# Design review: an antibody Fv against ribosomal protein L25

The target is 50S ribosomal protein L25 from Enterobacterales.

Target sequence: MNKIKIFKRKITGKKSNKLLRINDKIPAIIYGNKKKEIPIFINSKDLLNINNDLLNNKYKIIQLINEKNELIRVKISDIQYHPFKLTKIYHIDFLRL

Starting Fv, numbered sequentially along each chain: VH: QVQLQESGPGLVKPSETLSLTCTVSGFTEEYYHDHWVRQAPGKGLEWLGVITEFGEPGYNTPFTSRLTISVDTSKNQFSLKLSSVTAADTAVYYCARALYNALAHWGQGTLVTVSS VL: EIVLTQSPDFQSVTPKEKVTITCRASQSVGRFFHWYQQKPDQSPKLLIKHATTLQSGIPSRFSGSGSGTDFTLTINSLEAEDAATYYCQQTASGIWTFGQGTKLEIK

A model of the two together, with the target as the first chain:
Amino acid sequence: MNKIKIFKRKITGKKSNKLLRINDKIPAIIYGNKKKEIPIFINSKDLLNINNDLLNNKYKIIQLINEKNELIRVKISDIQYHPFKLTKIYHIDFLRL
Amino acid sequence: QVQLQESGPGLVKPSETLSLTCTVSGFTEEYYHDHWVRQAPGKGLEWLGVITEFGEPGYNTPFTSRLTISVDTSKNQFSLKLSSVTAADTAVYYCARALYNALAHWGQGTLVTVSS
Amino acid sequence: EIVLTQSPDFQSVTPKEKVTITCRASQSVGRFFHWYQQKPDQSPKLLIKHATTLQSGIPSRFSGSGSGTDFTLTINSLEAEDAATYYCQQTASGIWTFGQGTKLEIK
């Protein structure tokens, strides 16, 4: 079972997204199950262990672990990739289970 | 409701620059890339290029020397300039917005005719 | 450049029949592959993203299958409004490409 450390974002938008990407962080969002969306970021290095599986394991259950060590069970709903830097992940949608 | 609208001259003289603007309204998502696609009369779809929301452009190979795509985030606009046009550039030009690398939103298209 | 070849180029079909359109990529595109519908004098419309995912608002009679190099768009129980040109597209490379199109007409 894959566990990924997440960090809640207080500031969103294009400028914030650019700063995250410069610092090798990926913006993402958690939604679904009739709860409020949570904008987050993930360190790019923490995705290395699932990178090859992302394309083939879209429905794989993932445990997100927040800064309070709480677990959120999700699956990947969608991934936005850079349009011409083929392996670079731009954004991840997580759907709560 | 998301809307994309192309604007610009419908007639351009040979050797001049074709210039189009796409205005986007009703969009609330933060993660997208903007594209230009064209379709010559009676022909299929041809991808021209893309610009990221941060201003990084990518161009289809035949257009790398003639095509410029740019973005003006303050106006929710992105633009196309195609220099040194010929009759072969006569086409309907579409702007489109990709979500998750699929072209989810399209403008209605604008015909540009290259003629004397 | 990744070339996408659709089959057939043209098909005349009877309402309520099952229709299949195929698209073959010159090299593997994984699931970075999409289908669009274009009715006469209209903009293209996204039908299916990532090979199999039906876009919101698209009727359930449309489905997509395949991965890698061989992809199929299926219309179960064709309706008259489905007369259009259909395009496949790959987004797995830095140069995005479309197939040449498949035109469906109603008999």
């Amino acid at each position: 079972m894959n566990k990924i450390k997440i960090f809640k974002r207080k500031i969103t938008g294009k400028k914030s997204n650019k700063l995250l990407r410069i610092n090798d962080k990926i913006p993402a969002i958690i939604y679904g199950n009739k709860k409020k969306e949570i904008p987050i970021f993930i360190n790019s290095k923490d995705l290395l262990n699932i990178n090859n599986d992302l394309l083939n394991n879209k429905y794989k259950i993932i445990q997100l672990i927040n800064e309070k060590n709480e677990l959120i069970r999700v699956k990947i709903s969608d991934i936005q990739y850079h349009p011409f830097k083929l392996t670079k992940i731009y954004h991840i949608d997580f759907l709560r289970l | 409701q998301v809307q994309l609208q192309e604007s610009g001259p419908g007639l351009v003289k040979p050797s001049e620059t074709l210039s189009l603007t796409c205005t986007v309204s009703g969009f609330t998502e933060e993660y997208y890339h903007d594209h230009w696609v064209r379709q010559a009369p009676g022909k299929g779809l041809e991808w021209l290029g893309v610009i990221t929301e941060f201003g990084e452009p990518g161009y289809n190979t035949p257009f790398t020397s003639r095509l410029t795509i740019s973005v003006d985030t303050s106006k929710n606009q992105f633009s196309l300039k195609l220099s040194s046009v010929t009759a072969a550039d006569t086409a309907v030009y579409y702007c489109a917005r990709a979500l998750y690398n699929a072209l989810a939103h399209w403008g209605q298209g604008t015909l540009v005719t290259v003629s004397s | 450049e990744i070339v996408l070849t659709q089959s057939p180029d043209f098909q005349s079909v009877t309402p309520k029949e099952k229709v299949t359109i195929t698209c073959r990529a010159s090299q593997s595109v994984g699931r970075f592959f999409h289908w669009y519908q274009q009715k006469p004098d209209q903009s293209p419309k996204l039908l299916i993203k990532h090979a199999t995912t039906l876009q919101s608002g698209i009727p359930s009679r449309f489905s997509g299958s395949g991965s890698g190099t061989d992809f199929t768009l299926t219309i179960n129980s064709l309706e008259a409004e489905d007369a259009a040109t259909y395009y496949c597209q790959q987004t797995a490379s830095g140069i995005w490409t479309f197939g040449q199109g498949t035109k469906l007409e109603i008999k």

All structures and binding effects described here are computed predictions, and none has been measured.

## Trial 1

Isoleucine goes in place of heavy-chain Glu30 and Thr52, aspartate in place of heavy-chain Glu53, and serine in place of light-chain Ala92. On the target, the originals respectively hydrogen-bond to the Gly13 backbone, touch Pro83, lie against Lys14 and Tyr90, and graze Leu86.

Predicted binding is about the same, so the starting design remains the current lead. Asp53 gains salt bridges to target Lys14 and Arg21, but hydrogen bonds to Gly13, Gln80 and His82 disappear, perhaps cancelling the benefit.

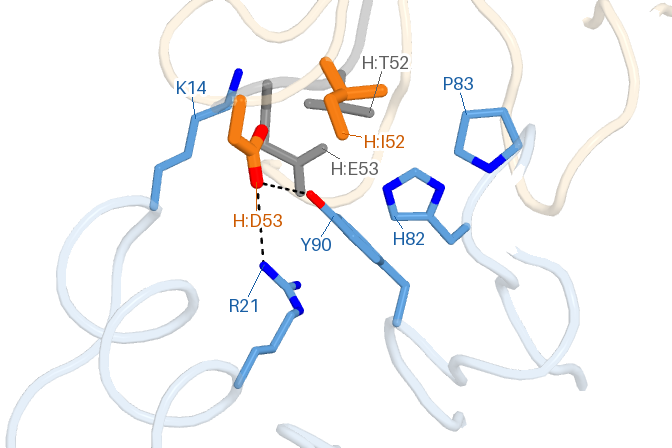
Aspartate in place of heavy-chain Glu53 and isoleucine in place of Thr52, old side chains gray and new orange, with target Lys14, Arg21, His82, Pro83 and Tyr90 blue. Only one of the repeated predictions is pictured each time, with dashes for its possible hydrogen bonds; only those that persist from model to model count as bonds in the text.

## Trial 2

The heavy chain takes isoleucine in place of Val50, methionine in place of Phe54 and isoleucine in place of Tyr100, with methionine in place of light-chain Arg31. The first three touch target patches around Pro83, Lys18 and Asp78 respectively, while Arg31 has no stable partner.

Computed binding goes down sharply, and the replacements are dropped. No reliable binding geometry emerges, so the cause is unresolved.

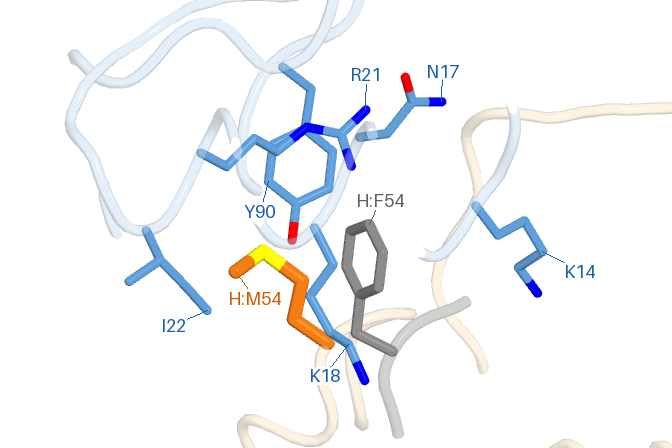
Methionine in place of heavy-chain Phe54, with target Lys14, Lys18, Arg21 and Tyr90.

## Trial 3

The heavy-chain replacements are glutamate in place of Tyr31, aspartate in place of Glu53, tyrosine in place of Glu56 and glutamine in place of Pro57. Between them, the originals touch target Arg9, Lys14, Asn17, Pro27, His82, Phe84, Lys85, Tyr90 and His91.

The predicted effect is strongly negative, and the current lead stands. The complex cannot be modelled confidently, though removing the Glu56 salt bridge to target Lys85 may contribute.

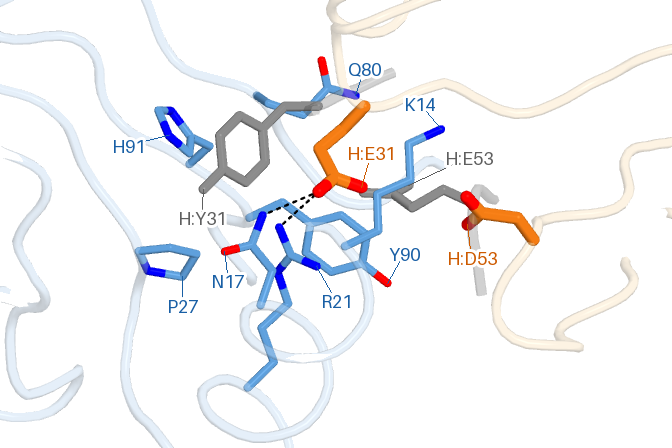
Glutamate in place of heavy-chain Tyr31 and aspartate in place of Glu53, with target Lys14, Asn17 and His91.

## Trial 4

Histidine goes in place of heavy-chain Tyr100, which rests on target Asp78, Ile79 and Gln80 and hydrogen-bonds to Asp93.

Predicted binding is weaker, so tyrosine stays. The new contacts are uncertain, but with its present neighbours the smaller ring may cover this strand less well.

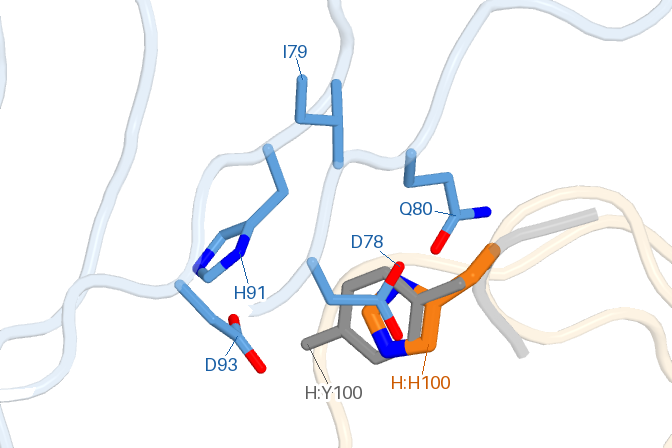
Histidine in place of heavy-chain Tyr100, with target Asp78, Ile79, Gln80 and Asp93.

## Trial 5

Aspartate is tried in place of heavy-chain Thr52, which sits against target Pro83.

The modelled interaction is essentially unchanged, and threonine is retained. Asp52 hydrogen-bonds to target His82, a gain possibly offset by its neighbours' lost packing against target Lys14 and Gln80.

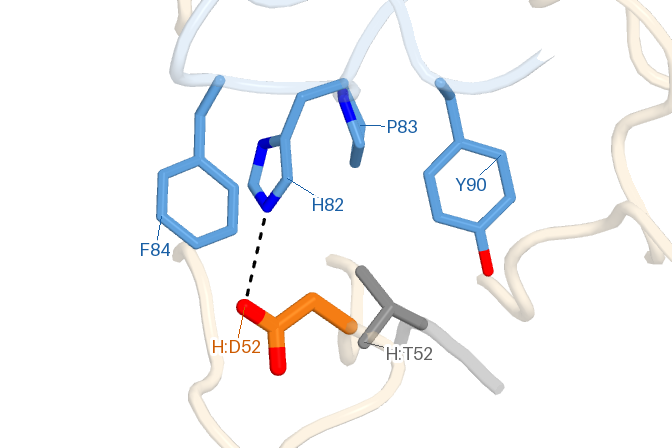
Aspartate in place of heavy-chain Thr52, with target His82 and Pro83.

## Trial 6

Glutamine goes in place of light-chain Thr53, which makes no lasting target contact.

The predicted effect is neutral, and the replacement is not kept. Glutamine only brushes target Lys58 and Asp78, probably too lightly to matter.

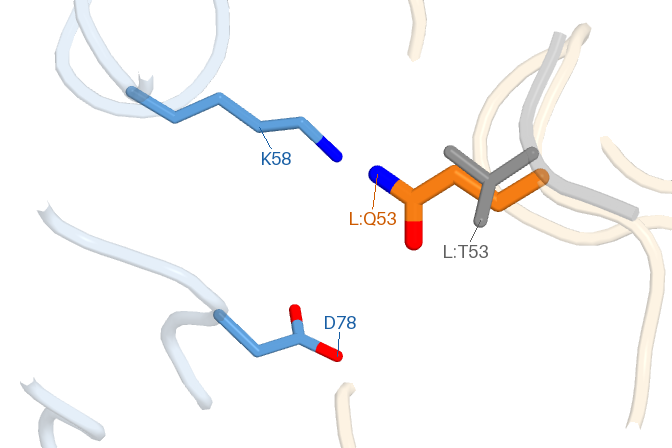
Glutamine in place of light-chain Thr53, with target Lys58 and Asp78.

## Trial 7

This trial puts tyrosine in place of heavy-chain Val50, which nestles against target Pro83 and Phe84.

The modelled interaction gets much weaker, so valine stays. No dependable arrangement is found, possibly because an aromatic ring cannot fit beside this target loop.

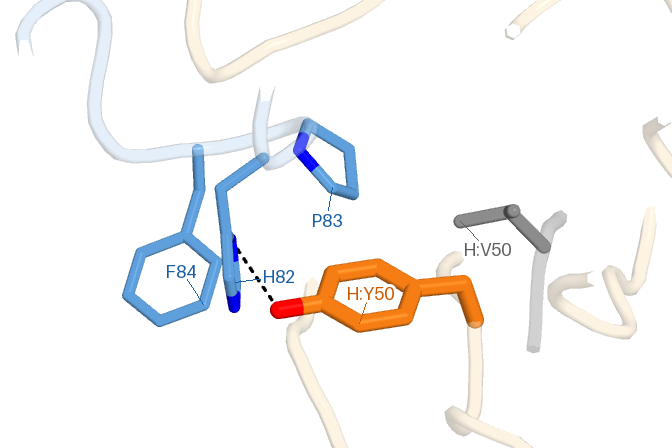
Tyrosine in place of heavy-chain Val50, with target His82, Pro83 and Phe84.

## Trial 8

The heavy chain receives phenylalanine in place of His33 and aspartate in place of both Glu53 and Phe54. His33 hydrogen-bonds to target Gln80 and touches His82, Pro83 and Tyr90. The other two contact target Lys14 and Tyr90, with Phe54 also reaching Lys18 and Arg21.

The combination is predicted to improve binding and becomes the current lead. Phe33 lies against target Gln80, Pro83 and Tyr90, while Asp53 meets target Lys14 and Asp54 meets target Lys18. The acids plausibly suit this basic helix, although no salt bridge appears and no replacement can be credited alone.

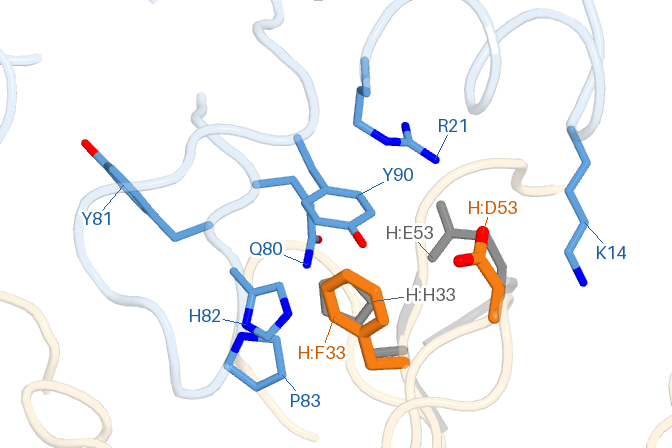
Phenylalanine in place of heavy-chain His33 and aspartate in place of Glu53, with target Lys14, Gln80, Pro83 and Tyr90.

## Trial 9

Valine goes in place of heavy-chain Gly58, which grazes target Phe84.

Computed binding goes down, and glycine is retained. Valine presses against Phe84 and heavy-chain Asp54 gains a salt bridge to target Lys18, but heavy-chain Glu56 loses its hydrogen bond to target His82. The added bulk may shift the binder's loop.

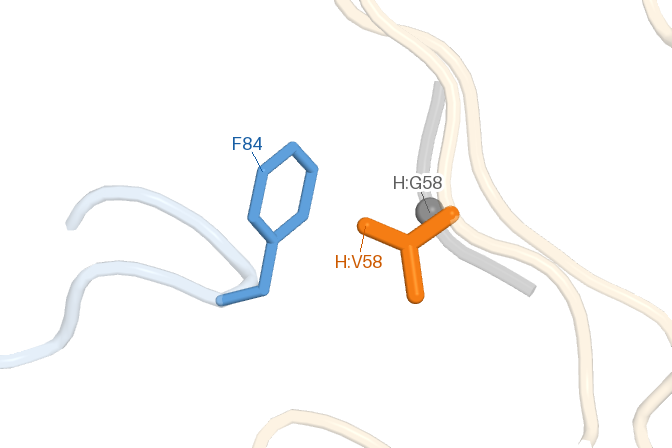
Valine in place of heavy-chain Gly58, with target Phe84.

## Trial 10

Arginine is tried in place of heavy-chain Tyr31, which now hydrogen-bonds to target Asn17 and touches Pro27 and His91.

Predicted binding is stronger, and arginine joins the current lead. It keeps the His91 contact, forms a salt bridge with target Asp93 and bonds through its own backbone to target Gln80. The charge pair probably outweighs the backbone bond that heavy-chain Tyr100 loses with Gln80.

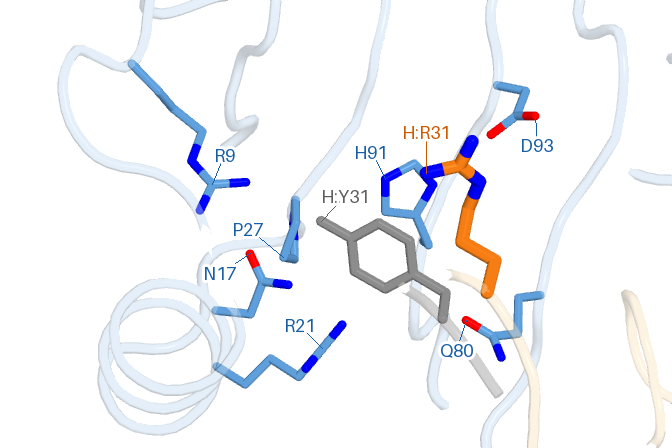
Arginine in place of heavy-chain Tyr31, with target Asn17, Gln80, His91 and Asp93.

## Trial 11

Leucine goes in place of light-chain Gly94, which skims target Pro83, Phe84 and Leu86.

The predicted effect is negative, so glycine stays. Leucine adds packing against Phe84, which does not explain the decline. The binder's loop may need glycine's backbone freedom.

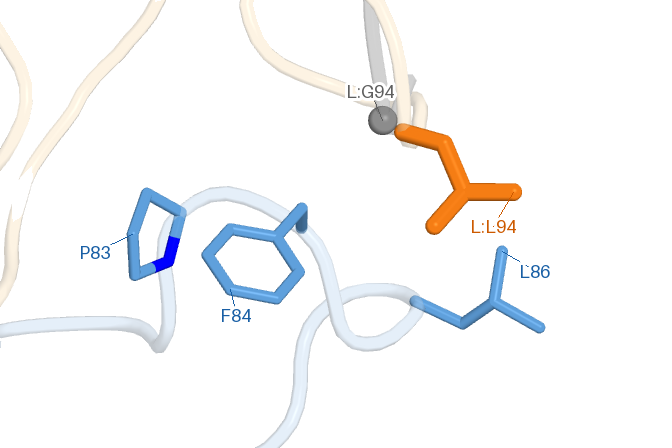
Leucine in place of light-chain Gly94, with target Pro83, Phe84 and Leu86.

## Trial 12

This trial puts tryptophan in place of heavy-chain Glu56, which hydrogen-bonds to target His82, touches Phe84 and forms a salt bridge with Lys85.

The replacement is predicted to impair binding and is dropped. Tryptophan merely brushes Phe84, and light-chain Trp96 loses its hold on target Pro83. The likely cost is the missing carboxylate, which served both His82 and Lys85.

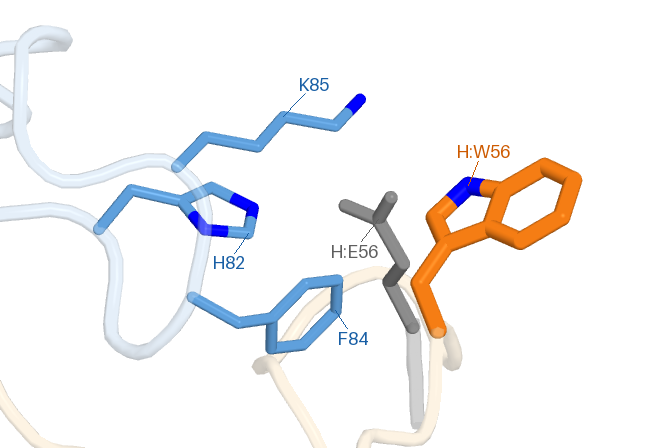
Tryptophan in place of heavy-chain Glu56, with target His82, Phe84 and Lys85.

## Trial 13

Glutamine goes in place of heavy-chain Phe33, which contacts target Gln80, Pro83 and Tyr90.

The modelled interaction gets weaker, and phenylalanine remains. Glutamine gains a hydrogen bond to the target's Tyr81 backbone but loses Tyr90, suggesting that aromatic packing is worth more here.

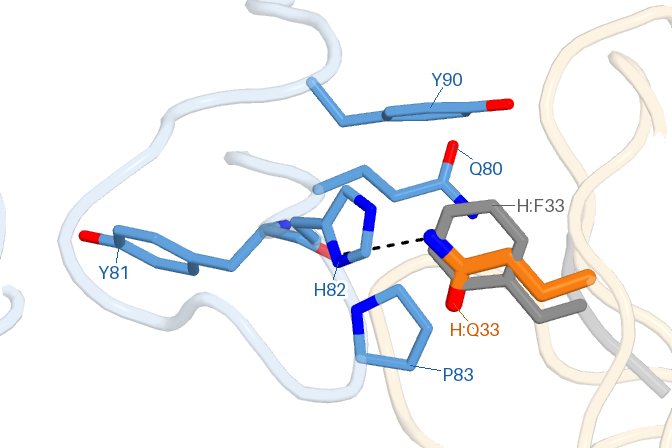
Glutamine in place of heavy-chain Phe33, with target Gln80, Tyr81, Pro83 and Tyr90.

## Trial 14

Glutamate goes in place of heavy-chain Tyr32, valine in place of heavy-chain Phe33 and leucine in place of light-chain Gly94. Phe33 rests on target Gln80, Pro83 and Tyr90, while the others make only glancing contacts.

Predicted binding is far weaker, leaving the current lead unchanged. The modelled placement is unreliable, but losing the Phe33 ring may compound the cost already seen for Leu94.

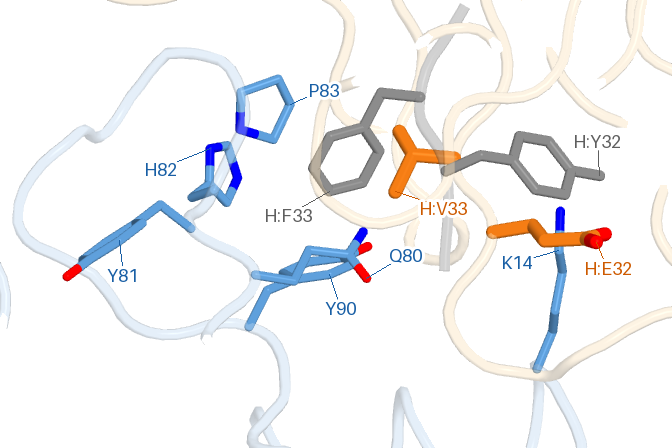
Valine in place of heavy-chain Phe33 and glutamate in place of Tyr32, with target Lys14, Gln80, Pro83 and Tyr90.

## Trial 15

Phenylalanine is tried in place of light-chain Thr91, which has no consistent target partner.

Computed binding goes up, and the replacement is carried forward. Both Phe91 and light-chain Phe32 now reach target Leu86, although light-chain Trp96 loses packing against target Pro83. Covering the hydrophobic leucine probably supplies the gain.

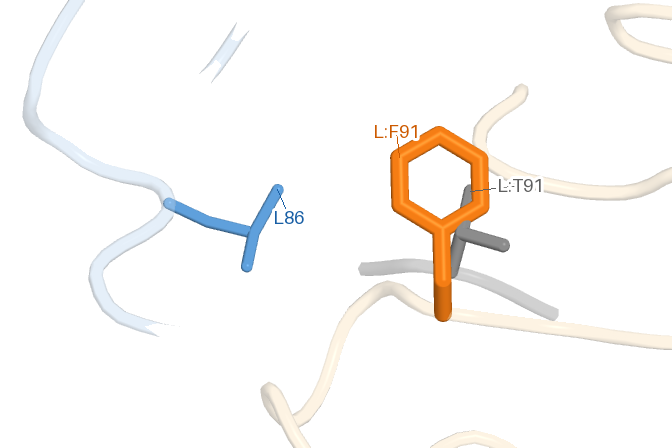
Phenylalanine in place of light-chain Thr91, with target Leu86.

## Trial 16

Lysine goes in place of heavy-chain Asp54, tyrosine in place of light-chain Thr53 and isoleucine in place of light-chain Gly94. Asp54 touches target Lys18, Thr53 has no regular contact, and Gly94 skims the target's Pro83 loop.

The predicted effect is strongly negative, and none is kept. Lys54 sits near the similarly charged target Lys88, and Tyr53 grazes target Tyr59. Ile94 meets target Phe84, while both light-chain phenylalanines lose their packing on target Leu86. Repulsion and lost hydrophobic cover may both contribute.

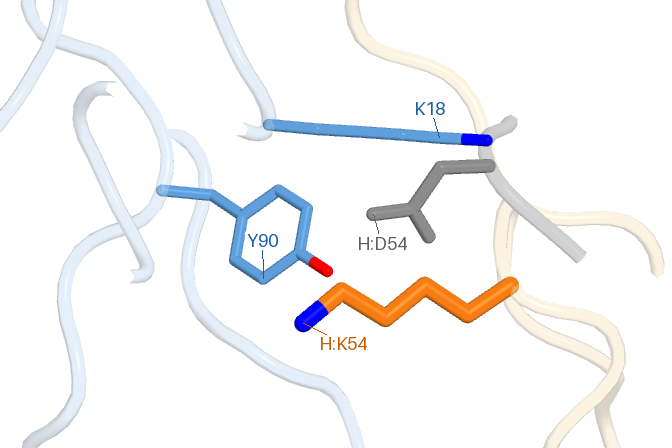
Lysine in place of heavy-chain Asp54, with target Lys18 and Tyr90.

## Trial 17

The heavy chain takes glutamate in place of Asp53, leucine in place of Asp54 and histidine in place of Tyr100, with isoleucine in place of light-chain Phe91. On the target, the aspartates contact Lys14, Lys18 and Tyr90, the tyrosine covers Asp78 to Gln80 and Asp93, and the phenylalanine covers Leu86.

Computed binding goes down steeply, so the current lead stands. Leu54 still touches target Lys18 and His100 hydrogen-bonds to target Asp78, but Glu53 and Ile91 scarcely reach their partners. Several patches loosening together is the likely cause.

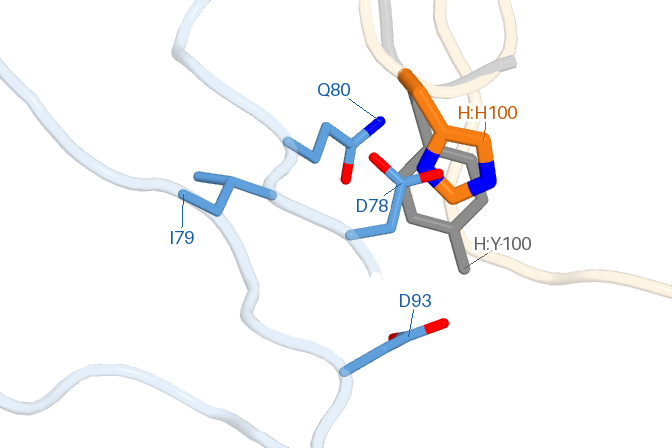
Histidine in place of heavy-chain Tyr100, with target Asp78, Ile79, Gln80 and Asp93.

## Trial 18

The heavy chain receives aspartate in place of Glu56, lysine in place of Leu99 and histidine in place of Tyr100, with tyrosine in place of light-chain Trp96. Glu56 engages target His82, Phe84 and Lys85, and Leu99 has no stable contact. Tyr100 covers target Asp78 to Gln80 and Asp93, and Trp96 hydrogen-bonds to the target's Pro83 backbone.

The modelled interaction gets stronger, and all four enter the current lead. Lys99 forms a salt bridge with target Asp78, and His100 hydrogen-bonds to Asp78 and the target's Ile79 backbone. Asp56 preserves both polar contacts, while Tyr96 keeps the Pro83 bond and adds packing. Heavy-chain Asn101 loses target Tyr81. Since His100 alone weakened predicted binding earlier, its neighbours probably matter, perhaps especially Lys99, though no trial isolates that replacement.

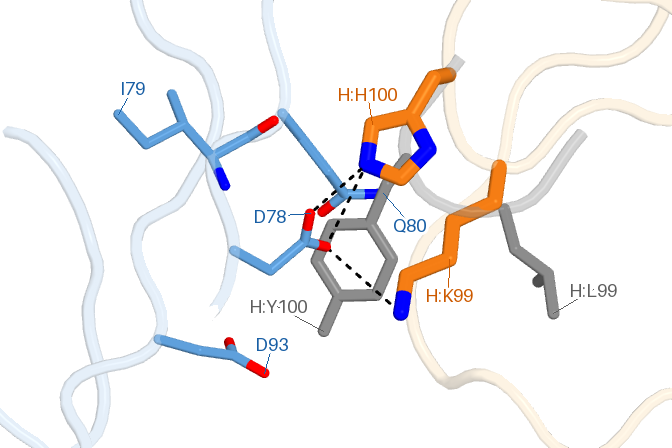
Histidine in place of heavy-chain Tyr100 and lysine in place of Leu99, with target Asp78, Ile79, Gln80 and Asp93.

## What the predictions favor

The best design combines the replacements from trials 8, 10, 15 and 18. Its interface is confidently modelled, and its predicted binding is far stronger than the starting design's.

Final Fv: VH: QVQLQESGPGLVKPSETLSLTCTVSGFTEERYFDHWVRQAPGKGLEWLGVITDDGDPGYNTPFTSRLTISVDTSKNQFSLKLSSVTAADTAVYYCARAKHNALAHWGQGTLVTVSS VL: EIVLTQSPDFQSVTPKEKVTITCRASQSVGRFFHWYQQKPDQSPKLLIKHATTLQSGIPSRFSGSGSGTDFTLTINSLEAEDAATYYCQQFASGIYTFGQGTKLEIK

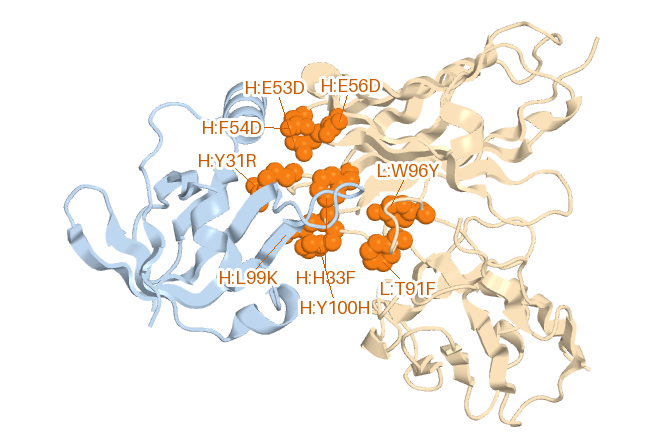
The final complex, with the target pale blue, the binder pale orange and side chains that differ from the start as orange spheres.

The predictions favor matching charge patch by patch. Short acids at heavy-chain 53 and 54 suit the target's basic helix, pairing with Lys14 and Arg21 in the final model and hydrogen-bonding to Tyr90. Either acid at heavy-chain 56 serves target His82 and Lys85. Basic residues at heavy-chain 31 and 99 meet target Asp93 and Asp78, with histidine at heavy-chain 100 favored only in the combination containing Lys99.

Around the target's Pro83 loop, they favor fitted hydrophobic contact: phenylalanine at heavy-chain 33, compact valine at heavy-chain 50, phenylalanine at light-chain 91 over target Leu86, and an aromatic hydrogen-bond donor at light-chain 96.

They disfavor large rings at heavy-chain 50 and 56, branched side chains in place of heavy-chain Gly58 or light-chain Gly94 and, less certainly, positive charge at heavy-chain 54. Extra packing against target Phe84 accompanies weaker predicted binding each time it appears, so an added contact is not enough reason to keep a replacement.